Antibody side chains against a UPF0033 domain

Our target was a UPF0033 domain-containing protein from Alphaproteobacteria. The site lay across its beta strands and reached onto nearby loops and a helix.

The target sequence: MENTPNGLLDAQGLKCPLPVLRARKSIRSIEIGAMLTVLATDPAAPDDFKAFCDQAGHELISSKDVDGVITITLRRGR

The starting antibody Fv: VH: QVQLKESGPGLVAPSQSLSITCTVSGFSLEKQFFHWVRQPPGKGLEWLGVILFDDIIVYNSALMSRVSISKDNSKSQVFLKMKSLQTDDTAMYYCARNLRIRGRPHFNIAYWGQGTSVTVSS VL: QAVVTQESALTTSPGETVTLTCRSSTGAVTDANNVNWVQEKPDHLFTGLIGGTSNRVPGVPARFSGSLIGDKAALTITGAQTEDEAIYFCALLLNNNYVFGGGTKLTVL

In silico complex, binder last:
Amino acid sequence: MENTPNGLLDAQGLKCPLPVLRARKSIRSIEIGAMLTVLATDPAAPDDFKAFCDQAGHELISSKDVDGVITITLRRGR
Amino acid sequence: QVQLKESGPGLVAPSQSLSITCTVSGFSLEKQFFHWVRQPPGKGLEWLGVILFDDIIVYNSALMSRVSISKDNSKSQVFLKMKSLQTDDTAMYYCARNLRIRGRPHFNIAYWGQGTSVTVSS
Amino acid sequence: QAVVTQESALTTSPGETVTLTCRSSTGAVTDANNVNWVQEKPDHLFTGLIGGTSNRVPGVPARFSGSLIGDKAALTITGAQTEDEAIYFCALLLNNNYVFGGGTKLTVL
Repeated sequence: MENTPNGLLDAQGLKCPLPVLRARKSIRSIEIGAMLTVLATDPAAPDDFKAFCDQAGHELISSKDVDGVITITLRRGR
Repeated sequence: QVQLKESGPGLVAPSQSLSITCTVSGFSLEKQFFHWVRQPPGKGLEWLGVILFDDIIVYNSALMSRVSISKDNSKSQVFLKMKSLQTDDTAMYYCARNLRIRGRPHFNIAYWGQGTSVTVSS
Repeated sequence: QAVVTQESALTTSPGETVTLTCRSSTGAVTDANNVNWVQEKPDHLFTGLIGGTSNRVPGVPARFSGSLIGDKAALTITGAQTEDEAIYFCALLLNNNYVFGGGTKLTVL
């Protein structure tokens, strides 16, 4: 039914490592298997989130920049 | 200039479904965020969810089992659907969109439609 | 679920400065909470005033400003006018959801 399982973090304007540090906290408030959507503007964010997902056992689903807002979607693995 | 207008059924029976359409004029949908918010009579506001780029949707977690948000870019329309309505779903329903600053869409609830009244009653 | 608390009512007079506050049950309000302020006038007319804590929506009078004061978000009206009589809501991004406060009824006498 739902198009996107539930979580949103607005990290626009934040620079490395702040978006990932906040995502680490936010992702614990959603169920395993659910997705967190992160809004970022730091160009480093896609690579930082890939590293975060690899190290923390989460899945990077997508990363797309539209008009300077990078929308990153990841799935909680554990 | 840019306008948001909600249209819905007005009256809905309990246990039935609600569909509300937000029509956007003077503006393309593809690069904006659209929120749905409701206000029960004499009460405060409740955020229902937001549709982002590429139809990524985030719902109010308390309501996500009953709420569906979608859009049709070719019709300039954003949709709210809710199922299993009860009398406490009676409210004004609003769509709203973000503010853009220097071409970048910010995550906020800046521009509001007029709202549409929905009454859930036998 | 998280609760956002606002004064239920405030009274001011034309020309005076009034500050409305917005508190979170989850802790101090910061820029991460993406504070929004919205004005409701009769009949159900909603206008966004402030987003991202302090960013005024284009067209909103300069007398409206947003800030963080202590642990709370604040909306300050410097030199209130009679047309500012309205209900003011704040909204905070908390634990993956936007949560609105109960609204503050501002009377300008």

Nothing here was made or tested in a laboratory; the structures and binding effects alike were predicted. I'll label binder residues HC for heavy chain or LC for light chain, so unlabelled residue numbers belong to the target. Numbering is sequential along each chain. Each round began from the best design so far, the parent.

1. We began with HC F53->L, where phenylalanine had rested against V66 and V69. Compared with the parent, it produced about equivalent predicted binding and was not kept. Leucine reached the same valines, suggesting that this patch did not require an aromatic ring.

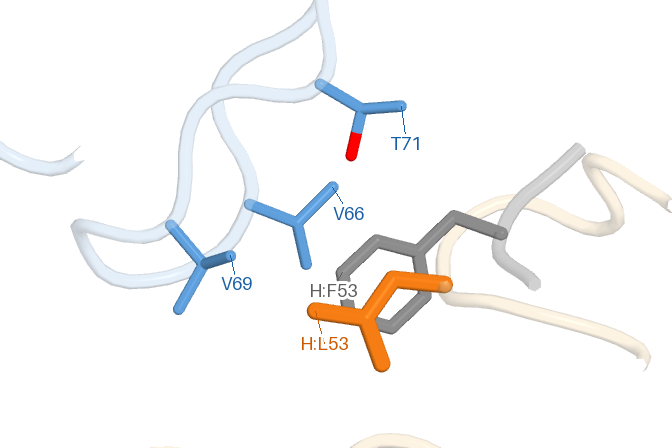
HC F53->L is shown with the old side chain gray, the new one orange, and target V66, V69 and T71 blue. The close-ups each come from a single predicted structure, whose polar contacts are dashed; only those that persist from model to model count as bonds in the text.

2. Next came HC Y59->H with LC N96->M. The tyrosine's backbone had hydrogen-bonded to N6, and the asparagine had touched G7. The model suggested that the pair greatly loosened binding. The antibody could not be placed reliably, leaving no contacts to explain why.

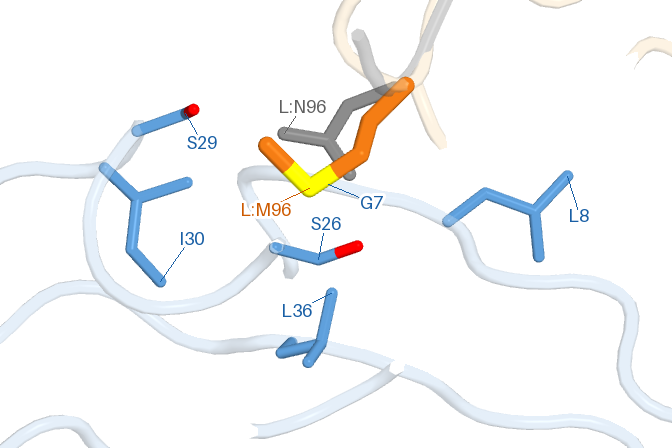
LC N96->M is shown near target G7, L8, S26 and S29.

3. HC D54->E lengthened an acid that had formed a salt bridge with K64. With it in place, predicted binding was about the same, and the parent stayed. Glutamate touched K64 without the bridge, so that charge pair probably contributed little.

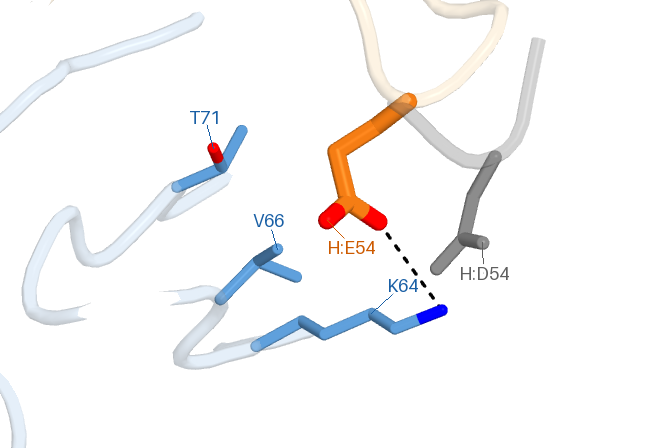
HC D54->E is shown beside target K64, V66 and T71.

4. HC K31->D came with LC N34->S. The lysine had touched V66 and formed a salt bridge with D67, while the asparagine had hydrogen-bonded to D10. Here was the takeaway: predicted binding deteriorated. No dependable arrangement emerged. An acid facing D67 might be repelled, but either replacement could have been responsible.

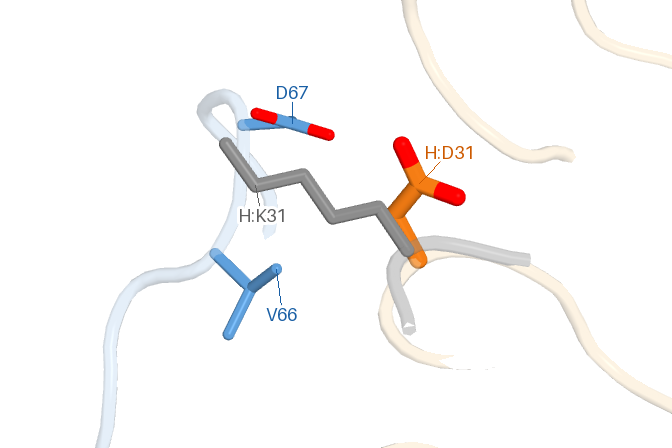
HC K31->D is shown beside target V66 and D67.

5. HC K31->W and HC F53->I changed the residues covering V66, D67 and V69. Together they produced far looser predicted binding than the parent. The complex was too uncertain to interpret, though tryptophan could not have supplied lysine's positive charge.

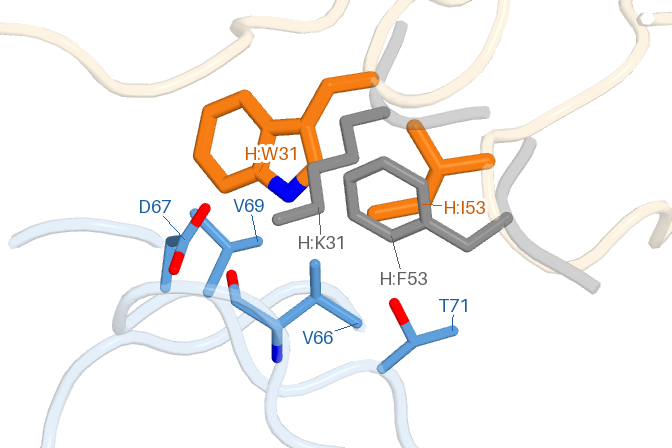
HC K31->W and HC F53->I are shown near target V66, D67 and V69.

6. LC L93->F put a ring where leucine had leaned on L8. The model suggested that this loosened binding. It gave no trustworthy placement, so crowding by the larger side chain was only a guess.

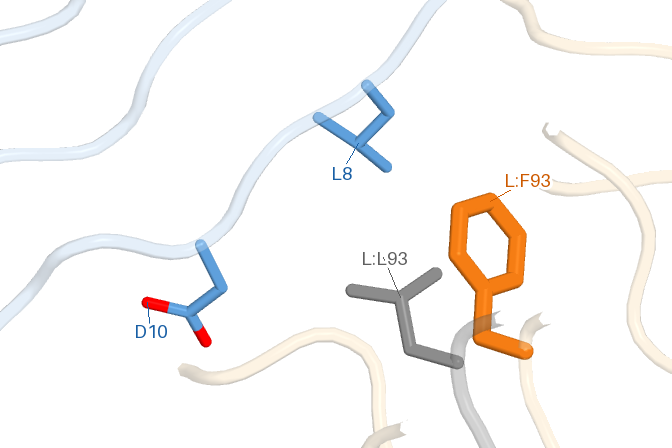
LC L93->F is shown beside target L8 and D10.

7. HC I57->V accompanied HC F107->L. The isoleucine had made no lasting contact, while the phenylalanine, in CDR-H3, had covered L8 and L39. With both in place, predicted binding was far stronger, and this became the parent. The valine's backbone hydrogen-bonded to N6, and leucine touched D10 as well as L8 and L39. Leucine may have fitted the strand surface better, though neither replacement was tried alone.

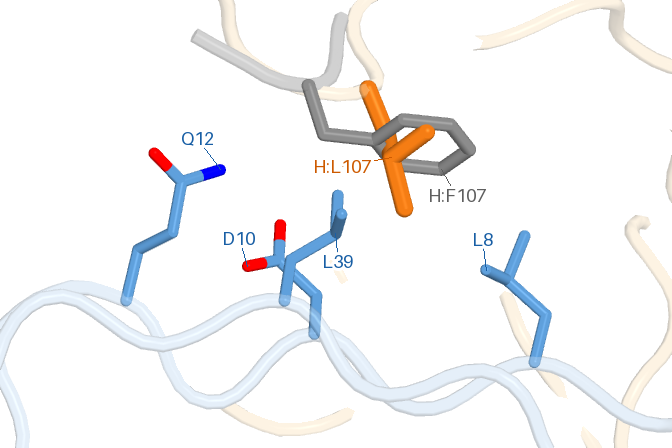
HC F107->L is shown among target L8, D10, Q12 and L39.

8. HC V50->F enlarged a residue that had only grazed L8. The takeaway: predicted binding deteriorated sharply. The ring did settle against L8, but HC P105 and HC H106 lost contacts with Q12, and LC A32 left R22. The added bulk probably displaced neighbouring loops.

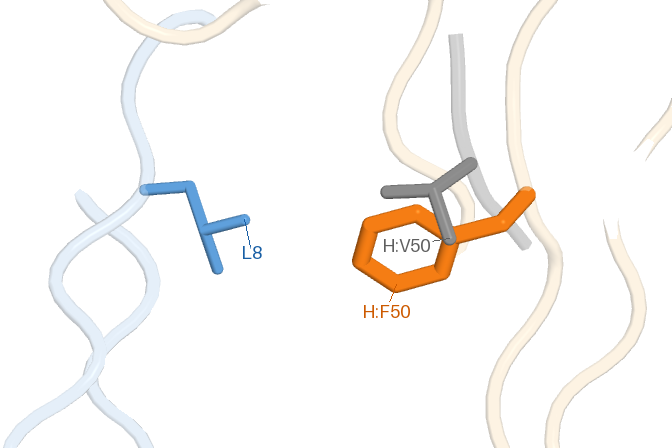
HC V50->F is shown beside target L8.

9. LC N96->H replaced an asparagine that, in this parent, touched G7 and hydrogen-bonded to S29. It produced tighter predicted binding and was carried forward. Histidine kept those contacts, lay against S26 and I30, and hydrogen-bonded to the backbones of L8 and S26. Its compact ring, able to donate and accept hydrogen bonds, seemed suited to bridging strand and helix.

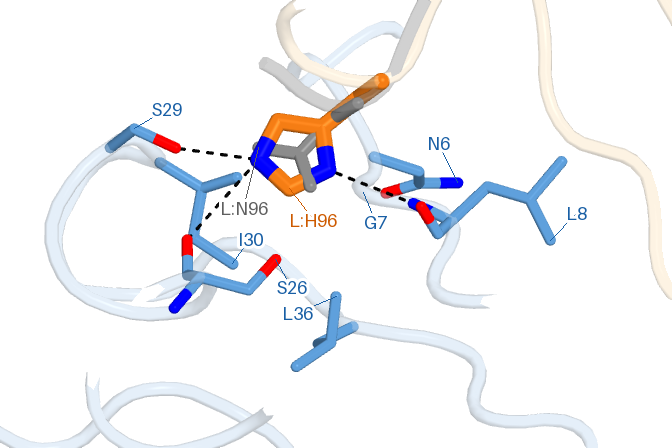
LC N96->H is shown among target G7, L8, S26, S29 and I30.

10. HC L107->N was paired with LC Y98->W. The leucine had touched L8, D10 and L39; the tyrosine had no consistent partner. The modeled complex suggested looser binding. Asparagine kept L8 and hydrogen-bonded to D10 through its own backbone but lost L39, while tryptophan found no steady contact. LC N34 and LC L93 also lost their holds on D10 and L8. Reduced hydrophobic cover was a plausible cause.

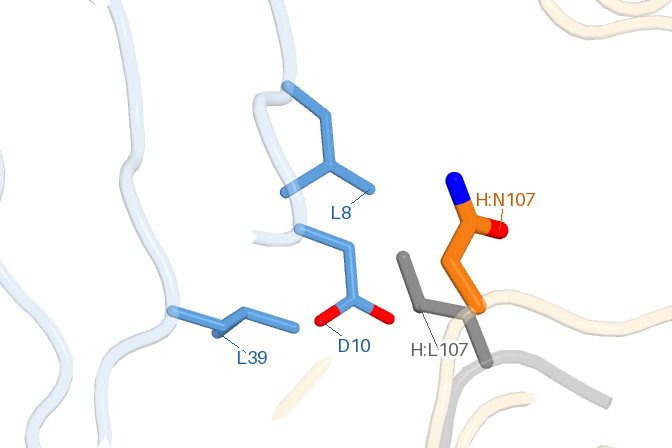
HC L107->N is shown beside target L8, D10 and L39.

11. HC V58->I and HC L107->W enlarged neighbours of L8, the latter also touching D10 and L39. With these in place, predicted binding was far weaker than the parent's. Both kept their partners, although LC H96 no longer pressed against S26. Crowding was possible, but the contacts hardly explained so large a drop.

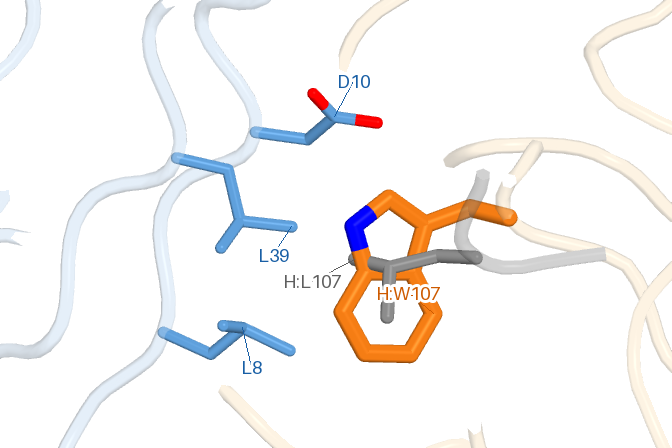
HC L107->W is shown beside target L8, D10 and L39.

12. HC L107->R put a positive charge where leucine had met L8, D10 and L39. The takeaway this time: predicted binding deteriorated. Arginine formed a salt bridge with D10 and reached Q12, but left L8 and L39. The charge pair apparently did not repay the lost hydrophobic packing.

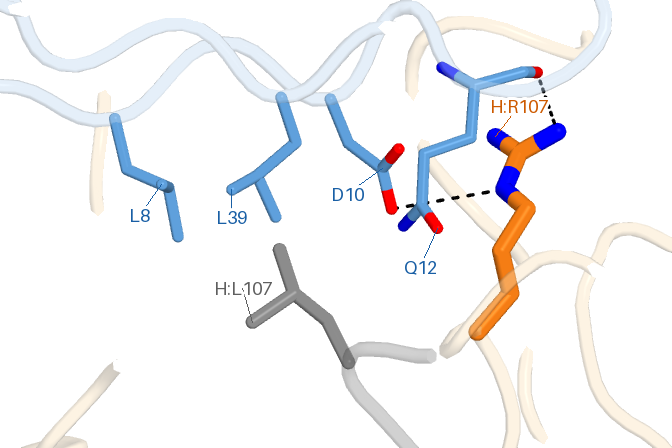
HC L107->R is shown among target L8, D10, Q12 and L39.

13. HC V58->Q came with HC L107->W, again changing the valine on L8 and the leucine across L8, D10 and L39. The pair produced much looser predicted binding. Glutamine kept L8 and hydrogen-bonded to the backbone of N6, while tryptophan held L8 and L39 but not D10. Tryptophan, shared with round 11, was the natural suspect, though it was never isolated.

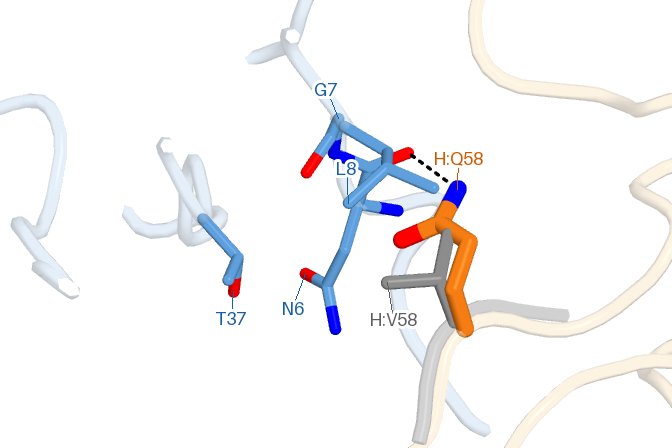
HC V58->Q is shown near target N6, G7, L8 and T37.

14. LC L93->G and LC H96->K changed the leucine on L8 and the histidine between strand and helix. The modeled complex suggested greatly loosened binding. Glycine made no lasting contact, and lysine reached only I30 and the backbone of S29. Losing this loop's grip around G7 and L8 probably mattered.

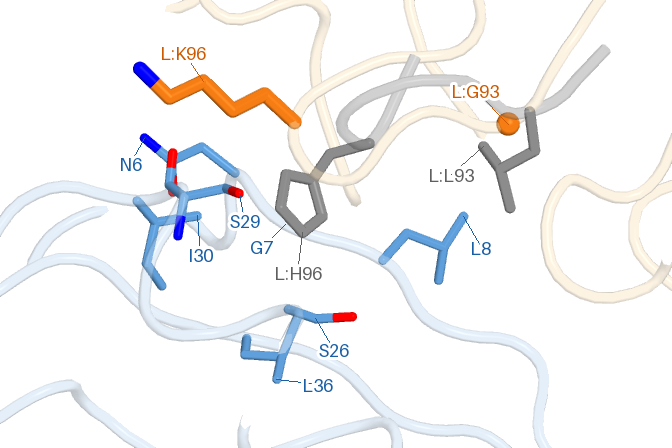
LC L93->G and LC H96->K are shown near target G7, L8, S29 and I30.

15. HC G103->H joined HC L107->A. The glycine had brushed D67, and the leucine had spanned L8, D10 and L39. With both in place, binding was predicted to be far weaker. Histidine still only skimmed D67, while alanine lost steady contact, presumably being too short to reach the strands.

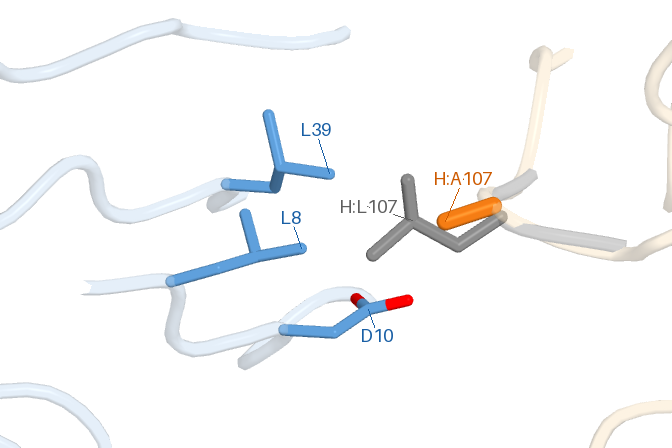
HC L107->A is shown beside target L8, D10 and L39.

16. HC F53->L and HC D54->E returned together, replacing the ring on V66 and V69 and the acid paired with K64. The takeaway: predicted binding improved, giving a new parent. Leucine held both valines, and glutamate touched K64 and V66 without a salt bridge. Nearby, HC I56 gained T71, and HC V57 and HC V58 engaged N6, suggesting that CDR-H2 sat more snugly. Each replacement alone had been neutral in the starting design, so either their combination or the changed parent may have mattered.

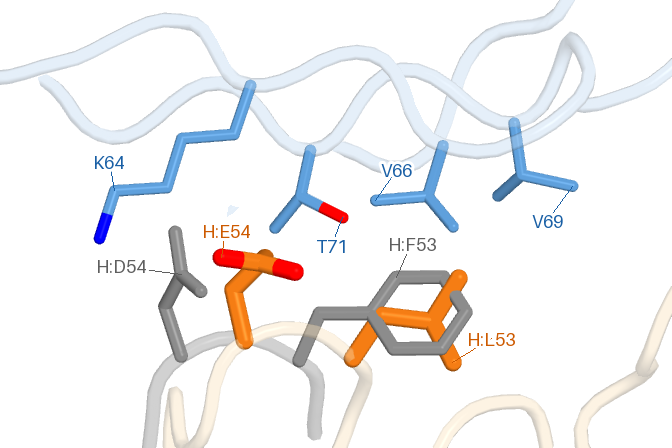
HC F53->L and HC D54->E are shown near target K64, V66, V69 and T71.

17. HC K31->V and LC H96->Y replaced the lysine on V66 and D67 and the histidine linking L8 to the helix. They produced looser predicted binding than the parent. Valine scarcely reached its neighbours and lost the D67 salt bridge; tyrosine preserved much of histidine's packing but lost the S29 hydrogen bond. Either loss could have contributed.

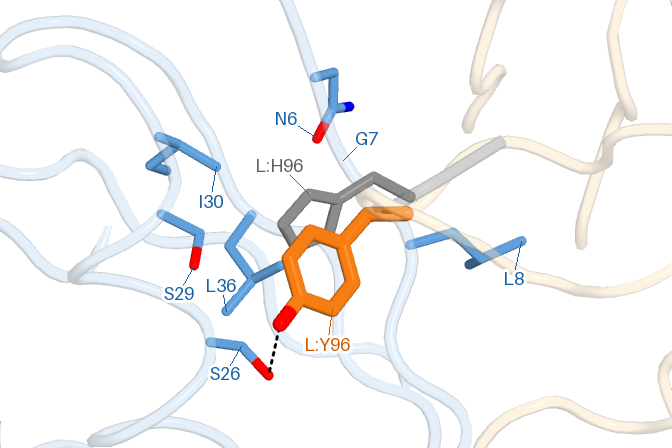
LC H96->Y is shown among target G7, L8, S26, S29 and I30.

18. HC K31->D and HC L107->N replaced the lysine paired with D67 and the leucine over L8, D10 and L39. The modeled complex suggested much looser binding. Aspartate had no steady partner, and asparagine engaged only D10. Charge repulsion and lost hydrophobic contact were both plausible causes.

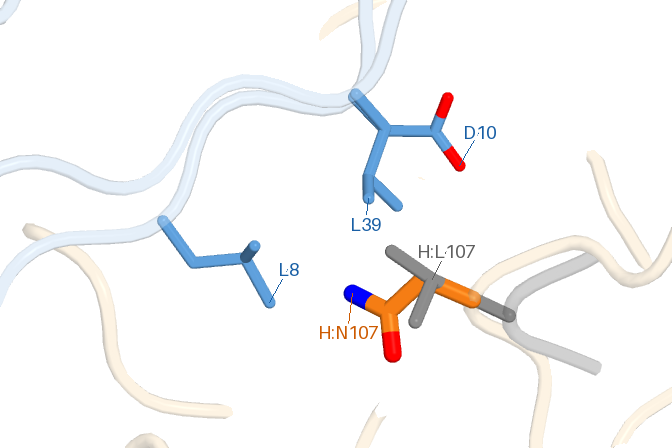
HC L107->N is shown beside target L8, D10 and L39.

The best design came from round 16 and carried HC F53->L, HC D54->E, HC I57->V, HC F107->L and LC N96->H. It was predicted to bind far better than the start, with a confidently modeled interface.

Its sequence: VH: QVQLKESGPGLVAPSQSLSITCTVSGFSLEKQFFHWVRQPPGKGLEWLGVILLEDIVVYNSALMSRVSISKDNSKSQVFLKMKSLQTDDTAMYYCARNLRIRGRPHLNIAYWGQGTSVTVSS VL: QAVVTQESALTTSPGETVTLTCRSSTGAVTDANNVNWVQEKPDHLFTGLIGGTSNRVPGVPARFSGSLIGDKAALTITGAQTEDEAIYFCALLLNHNYVFGGGTKLTVL

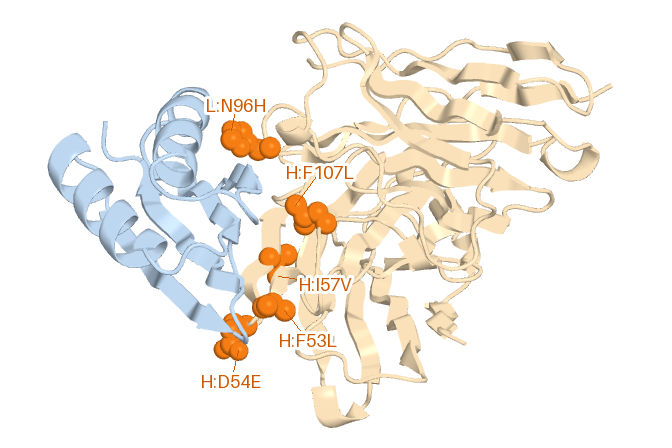
The whole final complex is shown with the target pale blue, the binder pale orange, and side chains changed from the start as orange spheres.

So what did this target want? The predictions favored medium-sized hydrophobic side chains on its strands, with HC L107 over L8 and L39 and LC L93 beside L8. Between strand and helix they favored the polar ring of LC H96, the only gain traced to a single replacement. Around K64, V66 and V69 they favored HC L53 together with HC E54. They also favored keeping HC K31 opposite D67, although that lysine was only ever changed alongside another residue.

The predictions argued against bulky rings at HC 50 and LC 93, and against designs with charged, polar, tiny or very large residues at HC 107, where only arginine was tried alone. Above all, they discouraged buying a new salt bridge or hydrogen bond at the expense of the fit around L8 and L39.